Biochemist: The target is the ribosome hibernation promoting factor from Atribacterota.

Its sequence is: MEIVVRGKNVEITDFIRDHVTKKLAKLERFFKRILDVTVHFYSERGRIKVEVTMTASGVVLRGEGEGPDWRTAFDEVLEKLERQVKRHKEKLERKGLLRKEELVTLEEIPGETEEEMKVSDRVVKVKEFILRPMSLEDAILQMELLGHTFFVFKDLERERVQVVYKRKDGNYGLIDLVY

The starting minibinder is: GIEIVRIYYLPPQRFGNYEIDLILIQIGKHRFIIGWYEGDAILVFDLKKREFLSLSEEFYPFRDEFREVALEYQ

Computed backbone of the complex, before any changes:
């Protein structure tokens, strides 16, 4: 994680830089990888303002804060970022998971039953969920926030099932399931 | 319509010196096996059609062996 701290009419001491770096590092646990963080302090009319931009793979988070001193301004932006990250992750987790109650209800509907297939006793783990339409960018975000190495979704443009995955070189692969 | 996806994590499979992780993805009546090696998807097999949608060239020598393994999951 690379963090750049800059000031306009605000002196960026080593203490400020270390404090900011330490606090922003705590947000790393909500993302598999944060690439860049820019922190910009500036002073206007005796008030300190701060802008934080965090870039992770496929996501940009941005927050602003202000106060009578640098610590108050930074604490405000940090609190805003923490709430936004937590709220956003919770929404993605809900969208990415099937609820047992919904699945059971769907399976009870007559005339809509699909052919059930049994799988070998050798299966190690099973996951079920509702296949949701989303963009590739949103699918990458969900994969990263859930800490998964691949993610299955329905592409909005082609209305087909795709699997996006994270390659070991840091790039993404895409599988288009044609059926 | 509402589509349900089931993802089955299968035991790894060895082909020569390669160890391949296997995932079965079920979408309605369609089942696909995806094989993974060193962070890359090296095969996609359609169990309903019994054919490869893709197979990395490096793994072509194991094509028939994999087909036999995959069909255990029909």
């Amino acid at each position: 994680m690379e963090i750049v701290v800059r000031g306009k009419n605000v002196e960026i001491t080593d203490f400020i830089r270390d404090h900011v770096t330490k606090k922003l590092a705590k947000l790393e646990r909500f993302f598999k990888r944060i690439l860049d963080v820019t922190v910009h302090f500036y002073s206007e009319r005796g008030r300190i303002k701060v802008e934080v931009t965090m870039t992770a793979s496929g996501v940009v988070l941005r927050g602003e804060g202000e106060g009578p001193d640098w610590r108050t301004a930074f604490d405000e932006v940090l609190e805003k970022l923490e709430r936004q990250v937590k709220r956003h992750k919770e929404k993605l987790e809900r969208k990415g998971l099937l609820r047992k109650e919904e699945l059971v209800t769907l399976e009870e509907i007559p005339g809509e039953t699909e052919e059930e297939m049994k799988v070998s006793d050798r299966v190690v783990k099973v996951k079920e969920f509702i296949l949701r339409p989303m963009s590739l960018e949103d699918a990458i975000l969900q994969m990263e926030l859930l800490g998964h190495t691949f993610f299955v979704f329905k592409d909005l443009e082609r209305e087909r099932v795709q699997v996006v995955y994270k390659r070991k070189d840091g790039n993404y692969g895409l599988i288009d399931l044609v059926y | 319509g509402i589509e349900i996806v089931r993802i089955y994590y299968l035991p790894p499979q060895r082909f020569g010196n390669y160890e391949i992780d296997l995932i079965l993805i079920q979408i309605g009546k369609h089942r696909f096996i995806i094989g993974w090696y060193e962070g890359d998807a090296i095969l996609v097999f359609d169990l309903k059609k019994r054919e490869f949608l893709s197979l990395s060239e490096e793994f072509y020598p194991f094509r028939d062996e994999f087909r036999e393994v995959a069909l255990e999951y029909q």

Structural biologist: Every structure and effect we discuss is predicted, and none is measured.

Biochemist: What does Q13R do in the binder's second strand?

Structural biologist: It ranks higher than the start and becomes the best design so far. The glutamine has no consistent partner, while the arginine sits near target R122, another positive charge. Elsewhere, binder L53 gains contact with target L177, and binder D40 loses its hydrogen bond to target Y165. These contacts do not readily explain the gain.

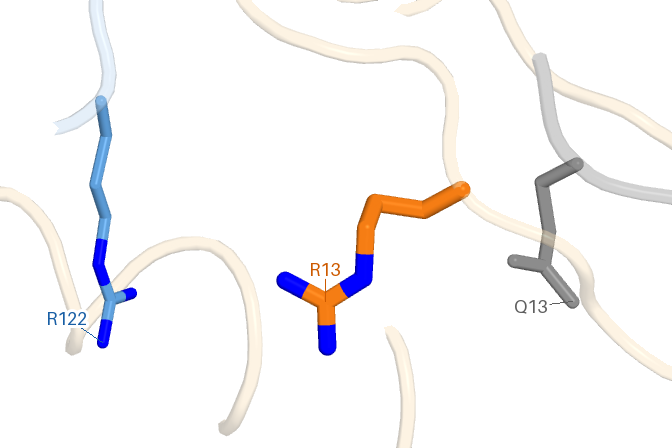
Q13R near target R122, with the old side chain in gray, the new one in orange and target residues in blue. Each close-up shows one of several predicted models, with close polar atoms joined by dashes; a bond that most other predictions lack is treated as absent in the text.

Biochemist: How about D46N, in the fifth strand?

Structural biologist: Predicted affinity is higher, so it is carried forward. The aspartate only grazes target V178, whereas asparagine hydrogen-bonds to its backbone. An amide can donate a hydrogen bond where a carboxylate cannot, which may help anchor the target's tail. Binder I25 and F32 also gain packing against target L177 and V178, respectively, and binder K49 bonds to the backbone of target Y179.

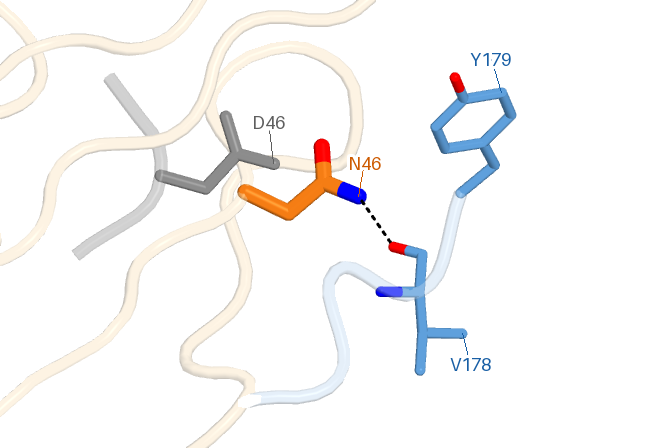
D46N with target V178 and Y179.

Biochemist: What happens with F32M, in the fourth strand?

Structural biologist: The modelled interaction gets weaker, and phenylalanine stays. Its ring lies against target L177, V178 and Y179, while methionine misses V178. Binder N46 and K49 also lose their hydrogen bonds to that stretch. A broad, rigid ring probably steadies the tail better than a flexible chain.

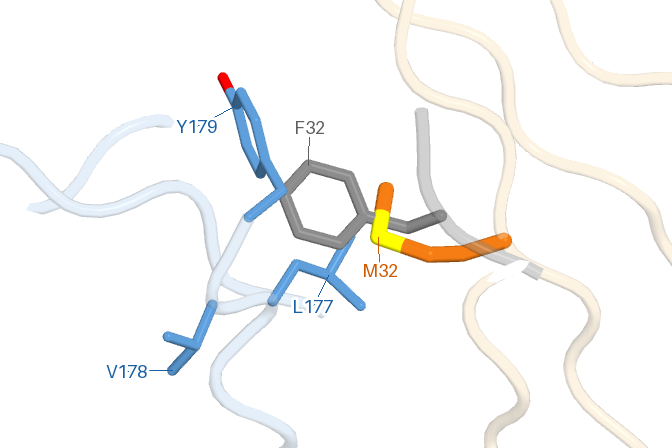
F32M with target L177, V178 and Y179.

Biochemist: And E38D, in a binder loop?

Structural biologist: It ranks about the same and is not kept. Glutamate just brushes target K168, and the shorter aspartate forms a salt bridge with it, but that pairing brings no evident benefit.

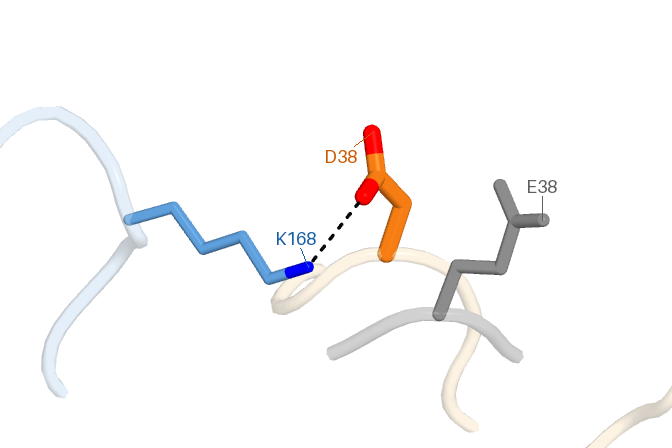
E38D with target K168.

Biochemist: Back at binder position 13, how does R13N fare?

Structural biologist: Predicted affinity is essentially unchanged, so arginine remains. In this background neither side chain keeps a regular contact with the target. Binder E72 gains a salt bridge to target R122, while binder R6 comes away from target V126. The tie suggests that position 13 does not require a positive charge.

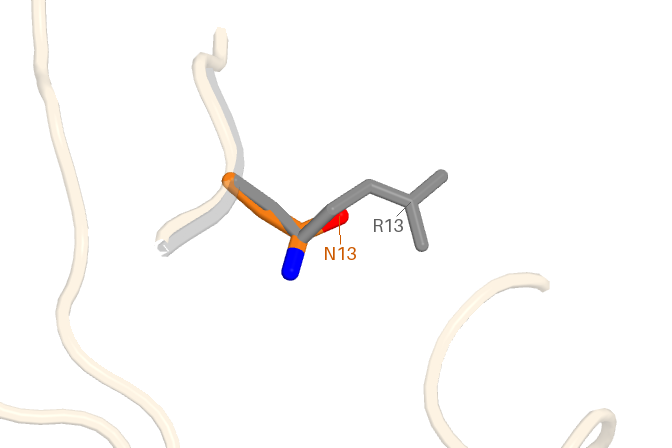
R13N, with the old binder laid onto the new pose and no target residue near enough to draw.

Biochemist: What about R13F?

Structural biologist: It ranks far lower and is dropped. Arginine has no lasting target contact to lose, yet with phenylalanine the binder cannot be placed reliably on the target. A hydrophobic ring may be poorly tolerated here, but there are no trustworthy contacts to show why.

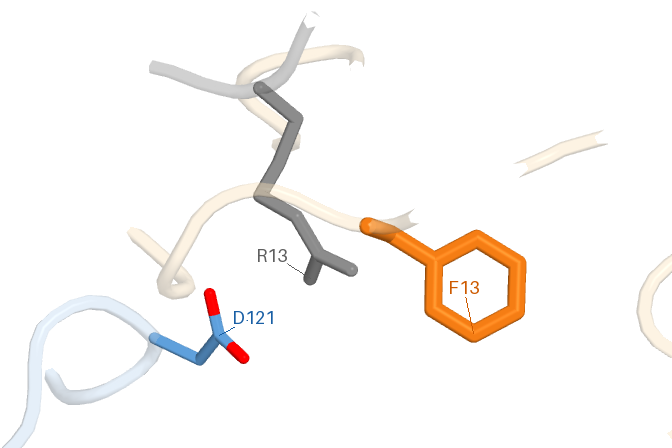
R13F laid onto the earlier design's pose, with target D121.

Biochemist: This round returns to the loop with E38Q. What follows?

Structural biologist: The ranking hardly moves, and glutamate is retained. Both side chains only skim target K168, so the negative charge seems to contribute little.

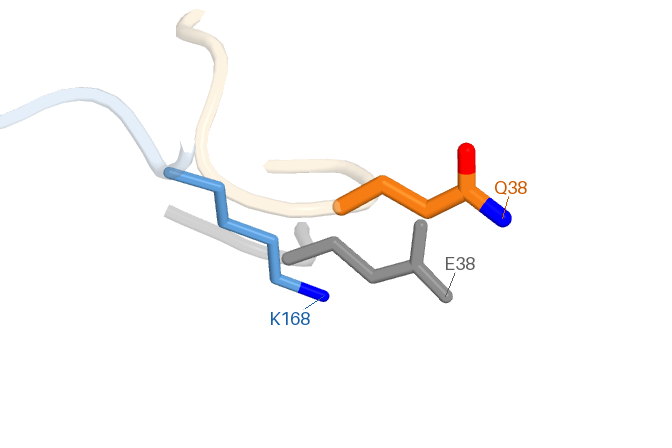
E38Q with target K168.

Biochemist: And reversing that charge with E38R?

Structural biologist: It comes out level with the best design so far and is set aside. Arginine, like glutamate, makes only glancing contact with target K168, although the pose shifts and binder Y73 meets target R122. Position 38 appears indifferent to charge.

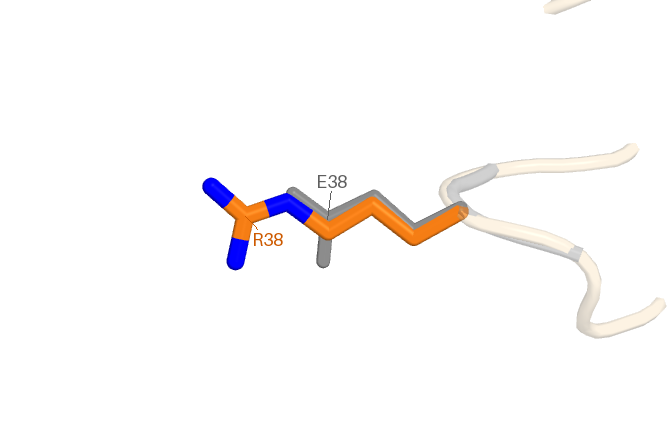
E38R, with the old binder laid onto the new pose and no target residue near enough to draw.

Biochemist: What does V5F do in the binder's first strand?

Structural biologist: The modelled interaction is about as strong, and valine stays. Both residues make a backbone hydrogen bond with target F129 and touch target L131 and V152. The ring adds packing against target F129 and I130, but binder I4, R6 and Y9 lose contact with target I130, V126 and F150, respectively. Gains and losses may cancel.

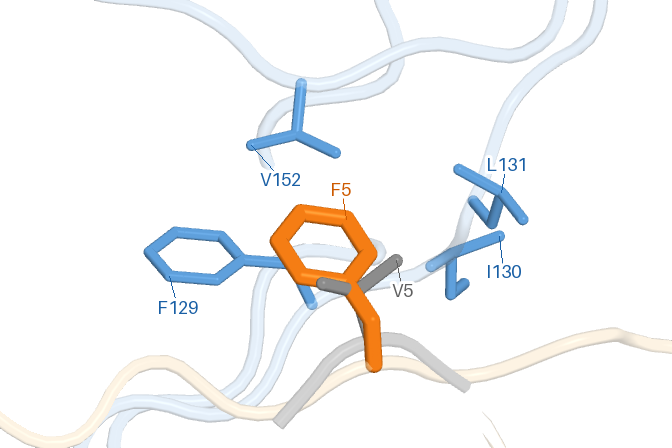
V5F with target F129, I130, L131 and V152.

Biochemist: How about I4L, next door?

Structural biologist: It makes no appreciable difference to predicted binding and is not adopted. Isoleucine rests against target V104 and I130, leucine against target E128 and I130. Binder R6 loses its packing with target E128, as does binder I27 with target L131. Contacts seem merely to be redistributed.

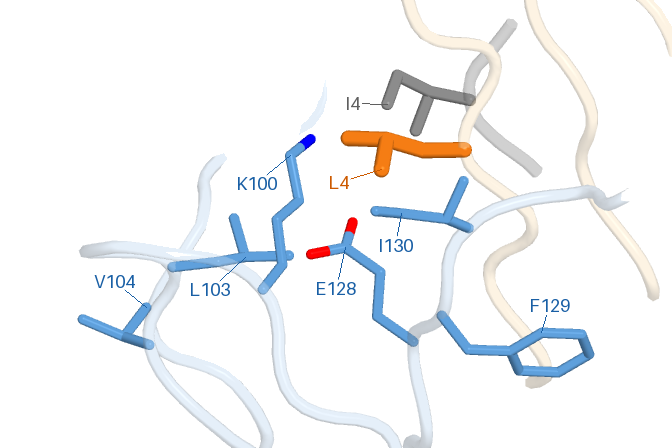
I4L with target residues including V104, E128, F129 and I130.

Biochemist: What comes of P11K, in the loop after that strand?

Structural biologist: The variant is predicted to bind more tightly and becomes the best design so far. Proline simply leans on target R122. Lysine keeps that contact, adds a backbone-to-backbone hydrogen bond with it, and bonds to the backbone of target D121. Proline lacks a backbone NH and restricts the chain's shape, so the gain may owe as much to removing it as to adding lysine. It comes despite binder R13 again lying near the like charge of target R122.

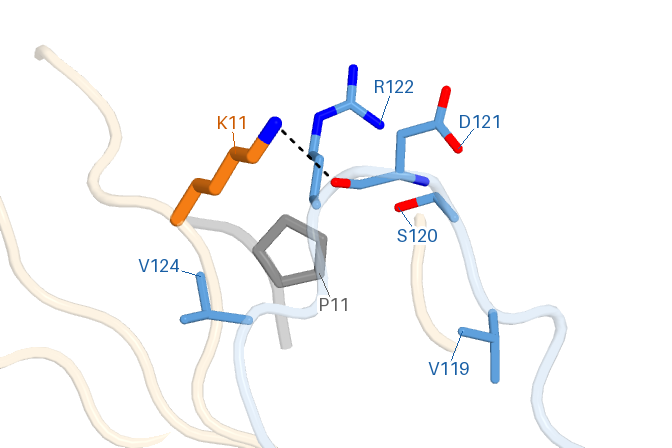
P11K with target V119, S120, D121, R122 and V124.

Biochemist: And I33F, in the fourth strand?

Structural biologist: The two designs rank alike, so isoleucine remains. Neither side chain engages the target consistently, which probably leaves the larger ring nothing to add.

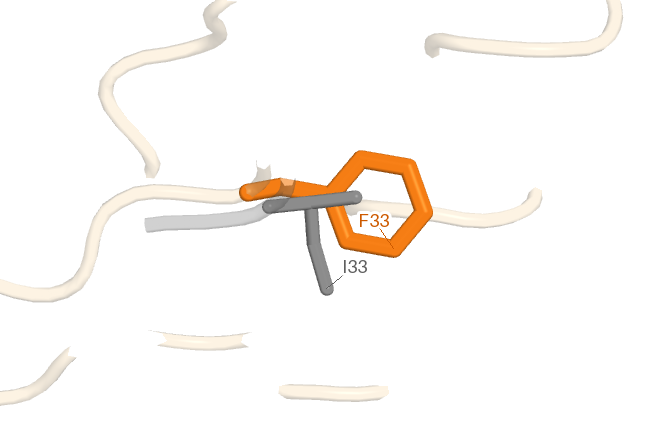
I33F, with no target residue close enough to draw.

Biochemist: How does V44K, in the fifth strand, compare?

Structural biologist: It is predicted to impair binding and is discarded. Both side chains touch target I175, but binder L53 loses its contact with target L177. The likely cost is placing a charge against a hydrophobic patch and disturbing the packing nearby.

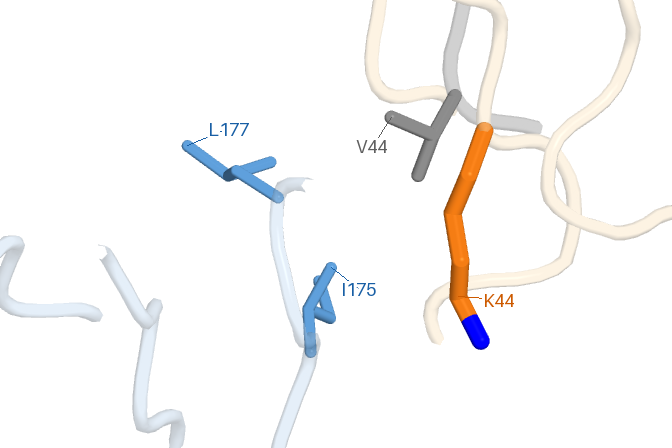
V44K with target I175 and L177.

Biochemist: What about D40E, in the same strand?

Structural biologist: Predicted affinity holds steady, and aspartate is kept. Either acid forms a salt bridge with target R167. The longer glutamate also packs against it and hydrogen-bonds to target Y165, but the shared charge pairing may be all that matters here.

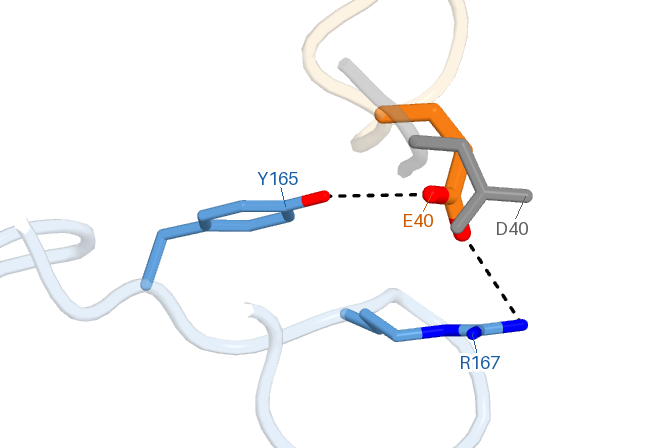
D40E with target Y165 and R167.

Biochemist: What is the effect of E3Y, in the binder's opening loop?

Structural biologist: This variant is predicted to bind more weakly, so glutamate stays. Tyrosine preserves the backbone hydrogen bond and packing with target L131, but cannot make glutamate's salt bridge to target K154. That loss is the likeliest explanation.

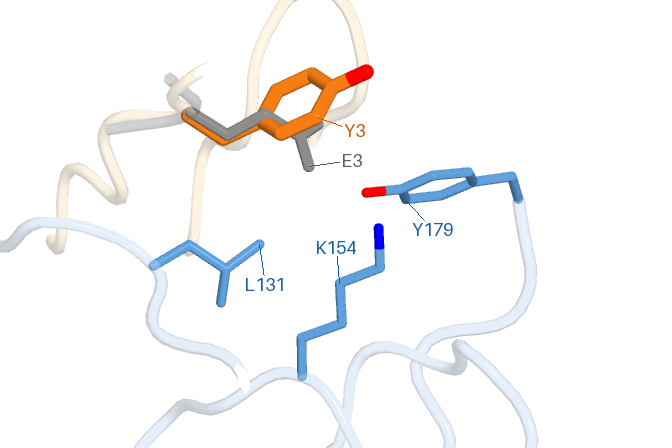
E3Y with target L131, K154 and Y179.

Biochemist: How does V5F fare now that the binder carries K11?

Structural biologist: It again ranks about the same and is left out. The ring adds target F129 and I130 to valine's packing partners, and this time only the contact between binder R6 and target V126 goes. Extra bulk seems to offer little even when fewer neighbours are disturbed.

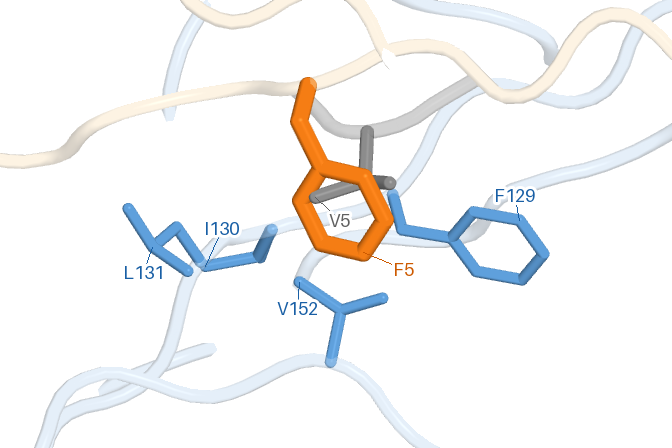
V5F with target F129, I130, L131 and V152.

Biochemist: And F32M in this background?

Structural biologist: Predicted affinity is lower once more, and phenylalanine is retained. Methionine keeps target L177 and Y179 but loses V178. Binder N46 and K49 again give up their hydrogen bonds, and K49 no longer lies against target Y179. The repeat supports the idea that the ring organizes this whole patch.

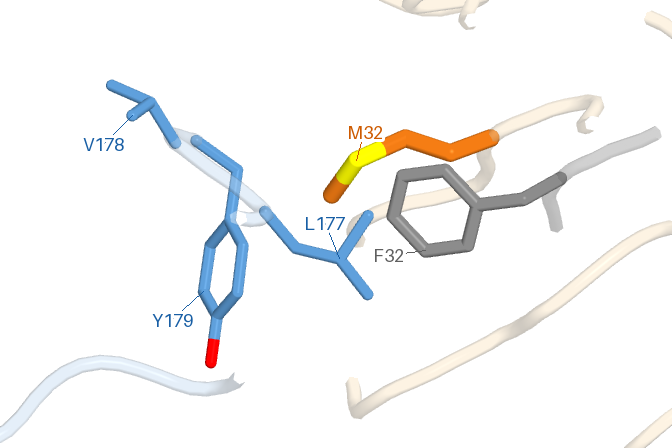
F32M with target L177, V178 and Y179.

Biochemist: Which design is best overall?

Structural biologist: The one with P11K + Q13R + D46N, which ranks far higher than the start and has a confidently predicted interface.

Its sequence is: GIEIVRIYYLKPRRFGNYEIDLILIQIGKHRFIIGWYEGDAILVFNLKKREFLSLSEEFYPFRDEFREVALEYQ

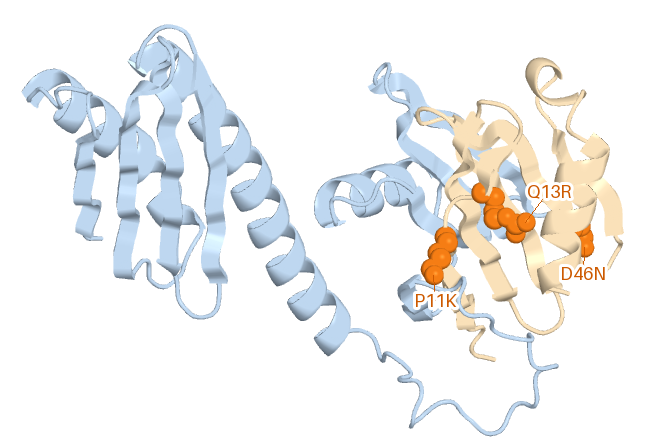
The whole final complex, with the target in pale blue, the binder in pale orange and the side chains that differ from the start as orange spheres.

Biochemist: So what does this target want from a binder?

Structural biologist: The predictions favor backbone pairing supported by hydrophobic packing. Binder E3, V5, I7 and Y9 hydrogen-bond along the target backbone from V124 to L131, and lysine in place of proline at binder position 11 extends that pairing to target R122. Binder I7, Y9, I23 and W36 gather around target F150, while binder I34, A41 and V44 cover target I175.

At the target's tail, they favor an aromatic ring at binder position 32 and a hydrogen-bonding amide at 46, helped by binder K49. An acid at binder position 3 suits target K154, and either acid at binder position 40 suits target R167. Arginine and asparagine serve about equally at binder position 13.

The changes to avoid in the binder are phenylalanine at 13, methionine at 32, lysine at 44 and tyrosine in place of the acid at 3. Larger side chains at 5 or 33, or a different charge at 38, bring no predicted gain.